# Designing a minibinder for a bacterial rRNA maturation factor

Target, a bacterial rRNA maturation factor: MINIIVTSDPRYQVNKLAIQASVLDILKRNNVTGNIEIGVNIVGDRKMHEVNKKYRGIDSTTNILSFALEDPVSASGLQHVRNLGFVKSPDKILKLGDILISWPELQKDAAAAGVSTEQQARYLVEHGTKHLLGIHHD

Starting binder: MKVTIKIDEEDGYIEIQADRSEDFIELAEEIIRKNPNDVVGRIFYRALLRLAENGSLKGRLPILH

Predicted complex (target, then binder):
Amino acid sequence: MINIIVTSDPRYQVNKLAIQASVLDILKRNNVTGNIEIGVNIVGDRKMHEVNKKYRGIDSTTNILSFALEDPVSASGLQHVRNLGFVKSPDKILKLGDILISWPELQKDAAAAGVSTEQQARYLVEHGTKHLLGIHHD
Amino acid sequence: MKVTIKIDEEDGYIEIQADRSEDFIELAEEIIRKNPNDVVGRIFYRALLRLAENGSLKGRLPILH
Repeated sequence: MINIIVTSDPRYQVNKLAIQASVLDILKRNNVTGNIEIGVNIVGDRKMHEVNKKYRGIDSTTNILSFALEDPVSASGLQHVRNLGFVKSPDKILKLGDILISWPELQKDAAAAGVSTEQQARYLVEHGTKHLLGIHHD
Repeated sequence: MKVTIKIDEEDGYIEIQADRSEDFIELAEEIIRKNPNDVVGRIFYRALLRLAENGSLKGRLPILH
């Protein structure tokens, strides 16, 4: 079972099903299976600014932040994925963490890139999901 | 103190520690009770429940861009 919890600020018209499909696609492409939970949270710039300042010391808004969770059980499972190229979920639900997205910043990025809001949302959701899976670019 | 939360804003992570893993559940429920609509509260709620479910006394949340 894969549980993708999407919440959004009611001010924004967010296609939650499209966001869920984007998360599922990146999980499938990375051979992730089993009982998985991930949250995607859509907010405005004021909330994102507050979070970015409080938790990263950066006095500005941003488009996306990922809250990964590291503990002994989770780290062991993710290390196994990197070595074997897939996630092997136990009988328990593996909670990967949460993604926080500023919708206004996403819209600004989309306009600057000349793509639709939905295309930009897919890009950011895939970026954040990769972070939660422990995929880093060096 | 039952649960300790430390924020390292310079390195961008949160450390969470409890005397007993059950204390994470108590804090998670308190957070949601006080403000069920707070997005950060919901993020902490999910993290604390996972730590408790795993029987962990300690966890770390890197905040990544």

All structures and effects on binding described here are computed predictions, not measurements.

## Design 1

What does Asn54Met do in the binder's second helix?

Result: Predicted binding is greatly reduced, and the binder has no reliable placement. Asn54 hydrogen-bonds to target Asp71 and rests against Val73. Methionine cannot donate that bond, which probably explains the loss.

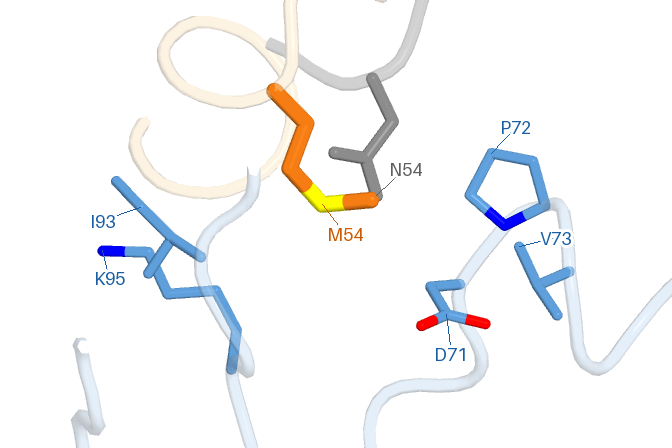
Asn54Met near target Asp71 and Val73, with the old side chain gray, the new one orange and target residues blue. Only one of the repeated predictions is pictured each time, with dashes for its possible hydrogen bonds; the text follows the consensus of the predictions, so the two can differ.

## Design 2

How does Arg60His, in the binder's third strand, fare?

Result: It sharply reduces predicted binding, leaving the pose uncertain. Arg60 meets target Glu70 through both a backbone hydrogen bond and a salt bridge. Histidine, shorter and mostly neutral, is likely a poor partner for that carboxylate.

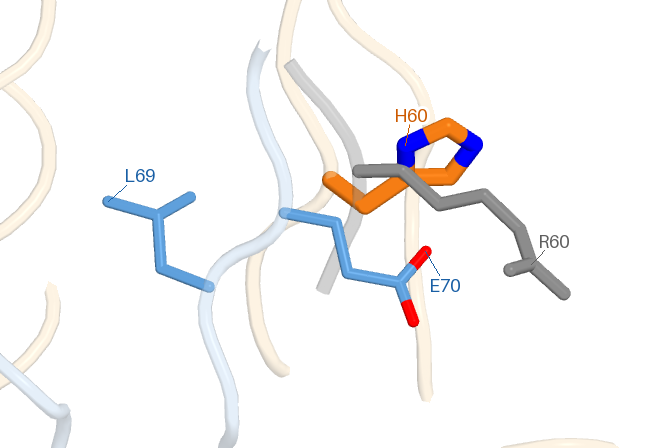
Arg60His overlaid on the parent's pose, beside target Leu69 and Glu70.

## Design 3

What follows from Ile7Leu in the binder's first strand?

Result: Predicted binding is reduced. Ile7 lies against target Lys54 and Tyr55, whereas leucine reaches only Tyr55. Binder Glu9 also leaves target Arg56, and the Arg60 salt bridge opens. Which change matters is unclear.

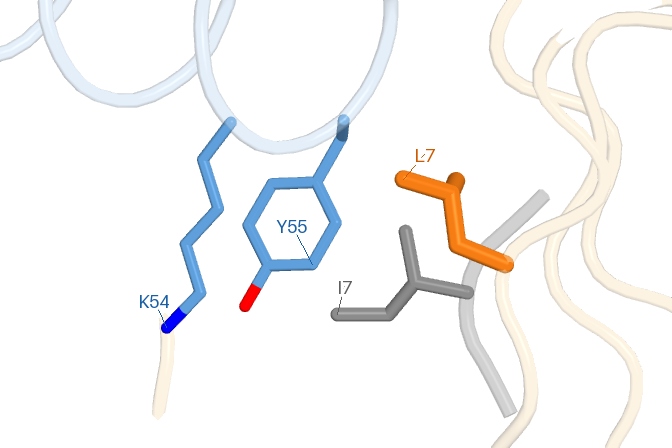
Ile7Leu beside target Lys54 and Tyr55.

## Design 4

What happens with Val39Thr + Leu49Asn + Gly59Ala in the binder?

Result: No dependable complex emerges, and predicted binding is much reduced. Val39, in the second helix, nestles among target Asn41, Val43, Lys47 and Leu100, while Leu49 and Gly59 only graze the target. A hydroxyl may suit that partly hydrophobic site badly, but no substitution is isolated.

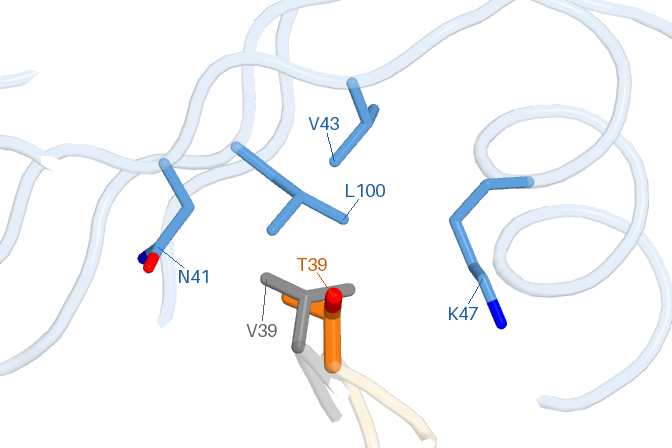
Val39Thr among target Asn41, Val43, Lys47 and Leu100.

## Design 5

How does the binder's second strand take Gly12Trp?

Result: Predicted binding is greatly reduced. Glycine only brushes target Tyr55 and Arg56. Tryptophan settles against Arg56, but binder Ile7 loses target Tyr55 and binder Glu9 loses Arg56, suggesting that the bulky ring displaces its neighbors.

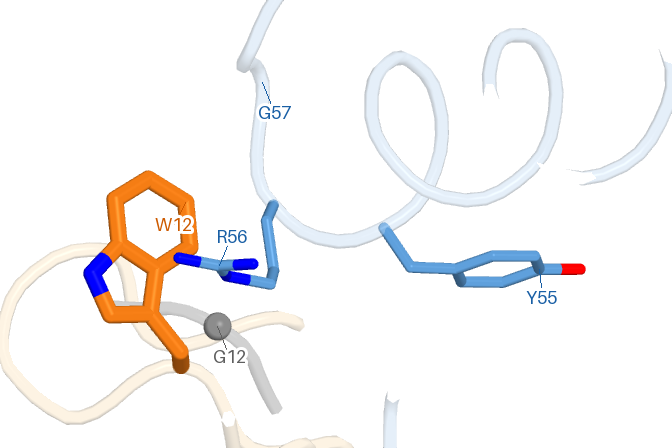
Gly12Trp near target Tyr55, Arg56 and Gly57.

## Design 6

What is the effect of His65Phe at the binder's C-terminus?

Result: The substitution reduces predicted binding. His65 hydrogen-bonds to target Thr62 and Asn63, with backbone-mediated bonds to His127 and His131. Phenylalanine gives these up and leans on target Arg56, so a polar side chain appears to hold this end in place.

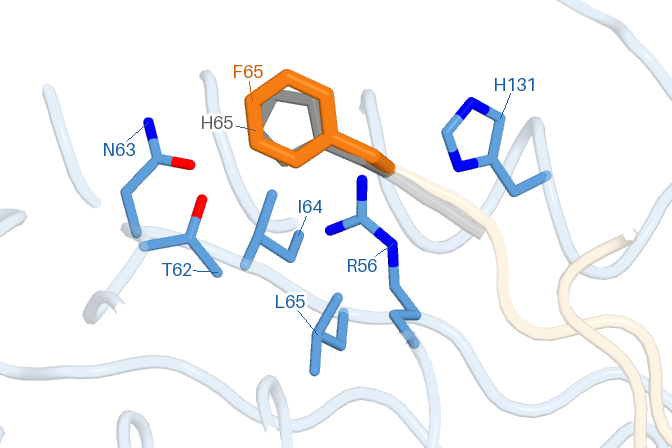
His65Phe near target Arg56, Thr62, Asn63 and His131.

## Design 7

How does a binder with Ile43Thr + Ser56Asn + Arg60Met compare?

Result: Its predicted binding is far lower, with no trustworthy pose. Threonine offers less nonpolar surface where Ile43 covers target Phe67, and methionine cannot pair with target Glu70 by charge. Either could be responsible, and the peripheral Ser56 change cannot be excluded.

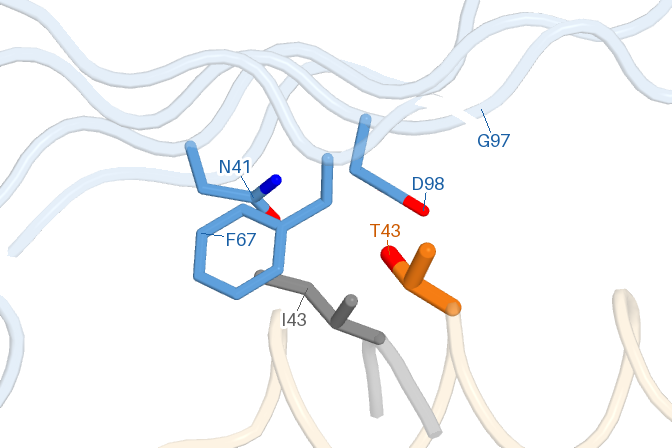
Ile43Thr overlaid on the parent's pose, near target Phe67 and Asp98.

## Design 8

What does Val39Ser do to the binder on its own?

Result: Predicted binding is greatly reduced, and the placement becomes unreliable. Serine, like threonine in design 4, brings a hydroxyl to the site by target Val43 and Leu100. Burying a polar group there is a plausible cost in both.

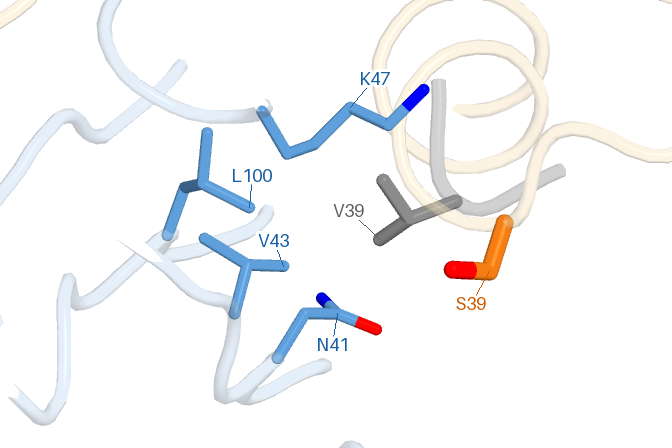
Val39Ser among target Asn41, Val43, Lys47 and Leu100.

## Design 9

What comes of the binder substitutions Arg50Tyr + Asn54Phe + Leu64Tyr?

Result: Together they strongly reduce predicted binding. Tyr50 stays against target Leu69 and Lys95 but loses arginine's hydrogen bond to Ser74. Phe54 abandons target Asp71 for Lys92, and Tyr64 loses the strand pairing with target Ser66. The damage cannot be assigned to one ring.

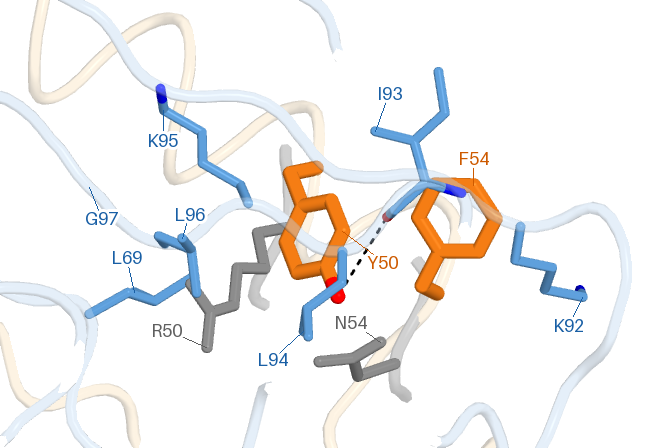
Arg50Tyr and Asn54Phe near target Leu69, Lys92, Leu94 and Lys95.

## Design 10

How does Arg50Gln + Leu51Asn + His65Phe affect the binder?

Result: Predicted binding is much reduced. Gln50 gains a hydrogen bond to target Glu70 but leaves Leu69, as does position 51, and binder Asn54 releases target Asp71. Phe65 again shifts to target Arg56. The loosened helix probably adds to the cost seen in design 6.

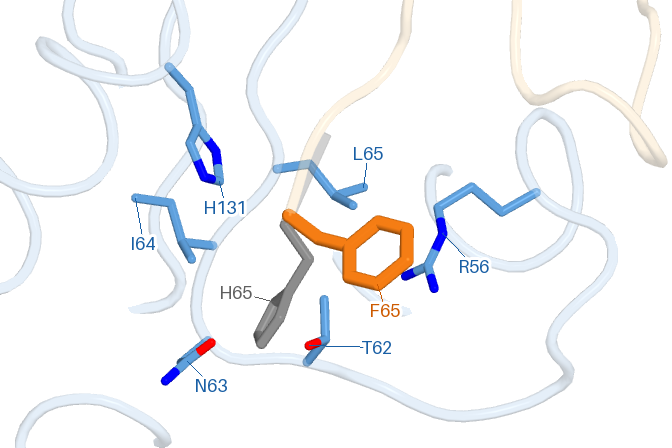
His65Phe near target Arg56, Thr62 and Asn63.

## Design 11

What if the binder carries Arg42Lys + Leu49Ile + Arg60Trp?

Result: The pose is uncertain and predicted binding greatly reduced. The first two substitutions are conservative and lie at the interface's fringe. Tryptophan removes the charge facing target Glu70, making it the likeliest cause given design 2, though it is not tested alone.

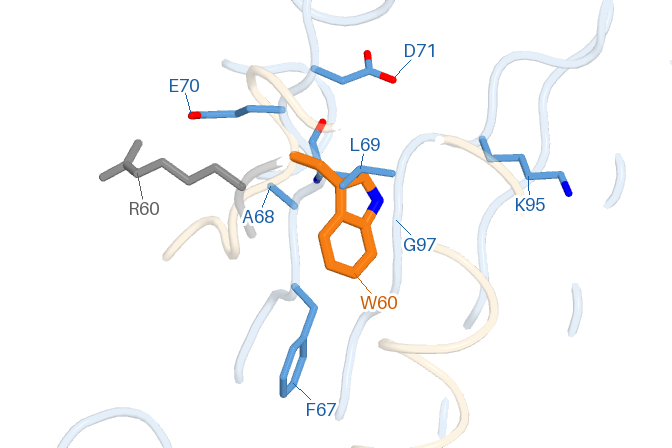
Arg60Trp overlaid on the parent's pose, near target Leu69, Glu70 and Asp71.

## Design 12

What does Ile14Lys + Arg46Tyr + Glu53Leu mean for the binder?

Result: A large reduction in predicted binding follows, without a credible pose. Lysine puts a charge where Ile14 meets target Tyr55, and tyrosine cannot reproduce Arg46's salt bridge to target Asp98. Glu53 makes only glancing contact. Their separate effects are unknown.

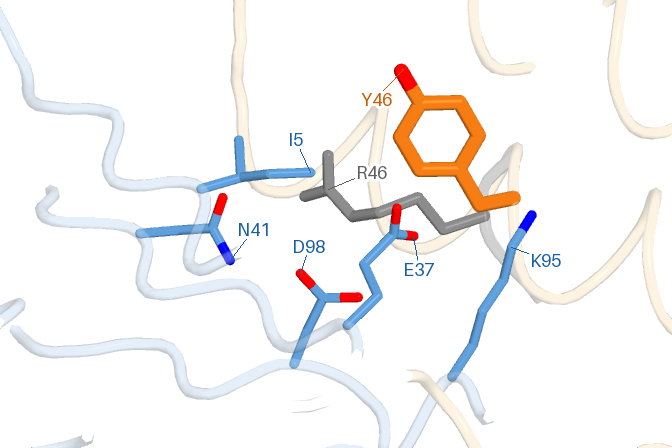
Arg46Tyr overlaid on the parent's pose, near target Asn41 and Asp98.

## Design 13

What happens with Pro62Arg in the binder's third strand?

Result: Predicted binding is improved, and this becomes the parent sequence. Arginine keeps proline's backbone hydrogen bond with target Ala68 and adds a salt bridge to Glu70, alongside that of binder Arg60. The added charge pairing probably accounts for the gain.

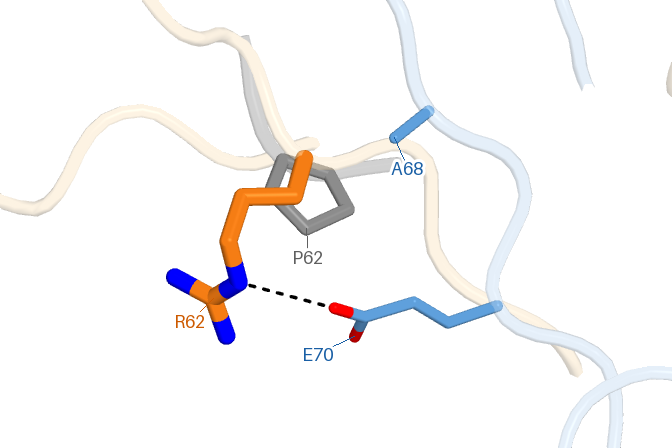
Pro62Arg beside target Ala68 and Glu70.

## Design 14

How does the binder respond to Val39Ala + Val40Met + Leu64Gln?

Result: The combination improves predicted binding and becomes the parent sequence. Ala39 makes lighter contact than valine but stays nonpolar. Met40 extends beyond target Tyr55 to Val51 and Phe67, and Gln64 adds a hydrogen bond to target Ser66. Binder Ile14 now reaches target Phe67, and binder Arg42 meets target Thr7 and Asn41. Fuller hydrophobic packing may help, but the credit cannot be divided here.

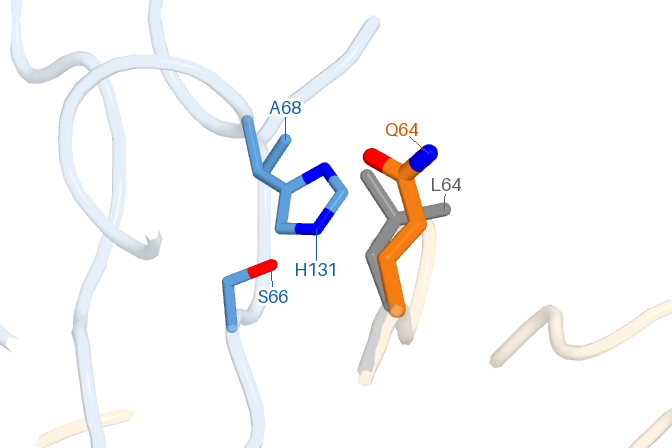
Leu64Gln beside target Ser66, Ala68 and His131.

## Design 15

What does Ser56Arg do in the loop after the binder's second helix?

Result: Predicted binding is essentially unchanged, so the parent sequence stays. Where serine hardly reaches the target, arginine forms a salt bridge with Asp71 and lies along Pro72 and Val73. However, binder Leu51 and Asn54 lose packing on that same stretch, perhaps cancelling the benefit.

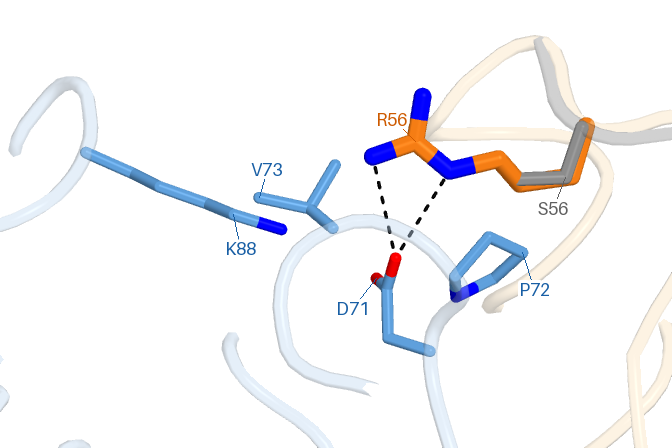
Ser56Arg beside target Asp71, Pro72 and Val73.

## Design 16

How does His65Gln at the binder's end compare?

Result: It leaves predicted binding about the same and is not retained. Glutamine loses target Asn63 and Ile64 but keeps the hydrogen bonds to Thr62, His127 and His131. Set beside phenylalanine, this suggests that hydrogen bonding matters more here than a ring.

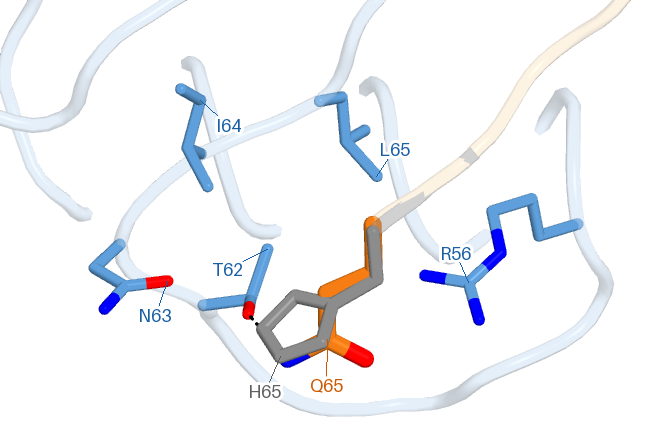
His65Gln near target Thr62, Asn63 and Ile64.

## Design 17

What is the outcome of Ile7Thr + Glu9Pro + Gln64Tyr in the binder?

Result: Predicted binding is about unchanged, and the parent sequence stands. Thr7 loses target Lys54, Pro9 loses target Gly57, and the Arg60 salt bridge opens. Tyr64, unlike in design 9, preserves the pairing with target Ser66, and it hydrogen-bonds to target His136. Gains and losses may balance.

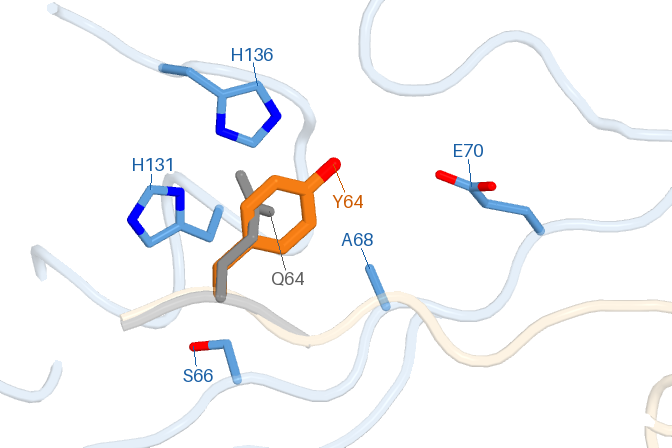
Gln64Tyr near target Ser66, Ala68, His131 and His136.

## Design 18

What does restoring the binder's leucine with Gln64Leu do?

Result: Predicted binding holds roughly steady, so Gln64 stays. Leucine lacks the extra bond to target Ser66 but keeps the backbone pairing and the contact with His131. The gain in design 14 therefore probably comes from Val39Ala, Val40Met or both.

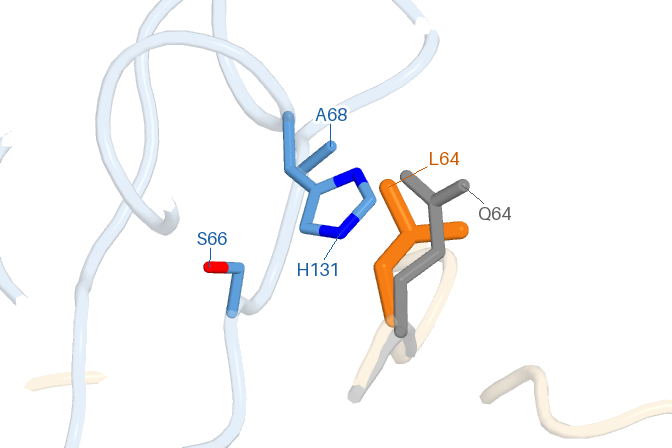
Gln64Leu beside target Ser66, Ala68 and His131.

## What does this target want from a binder?

Design 14 is the best overall, carrying Val39Ala + Val40Met + Pro62Arg + Leu64Gln. Its modelled interface is confident, and its predicted binding is greatly improved over the start.

Final binder: MKVTIKIDEEDGYIEIQADRSEDFIELAEEIIRKNPNDAMGRIFYRALLRLAENGSLKGRLRIQH

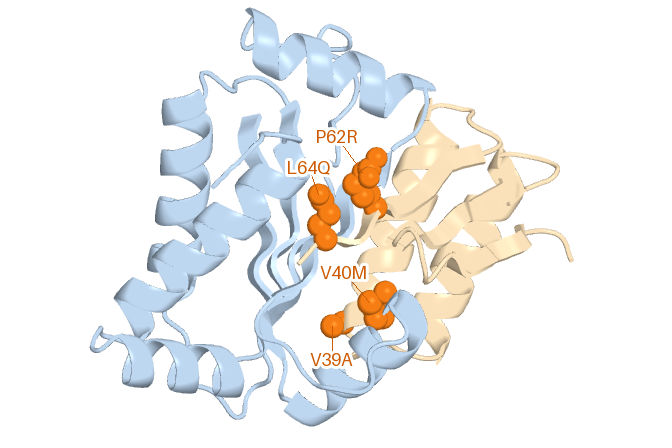
The final complex, with the target pale blue, the binder pale orange and side chains that differ from the start as orange spheres.

The predictions favor a binder strand whose positions 60, 62 and 64 pair through the backbone with target Glu70, Ala68 and Ser66. Arginines at 60 and 62 suit Glu70, while 64 accepts glutamine or leucine.

They also favor hydrophobic cover over target Tyr55 and Phe67, supplied by binder Ile14, Met40, Ile43, Phe44, Leu61 and Ile63, with a small nonpolar residue at 39. Around this patch, binder Asp38 pairs with target Lys47, Arg46 with target Asp98, and Asn54 with target Asp71. Position 65 does best with a hydrogen-bonding side chain such as histidine or glutamine.

The predictions disfavor a hydroxyl at binder position 39, tryptophan at 12, leucine at 7, nonpolar side chains at 54 or 65, and replacing Arg60. New contacts offer little when they displace existing ones.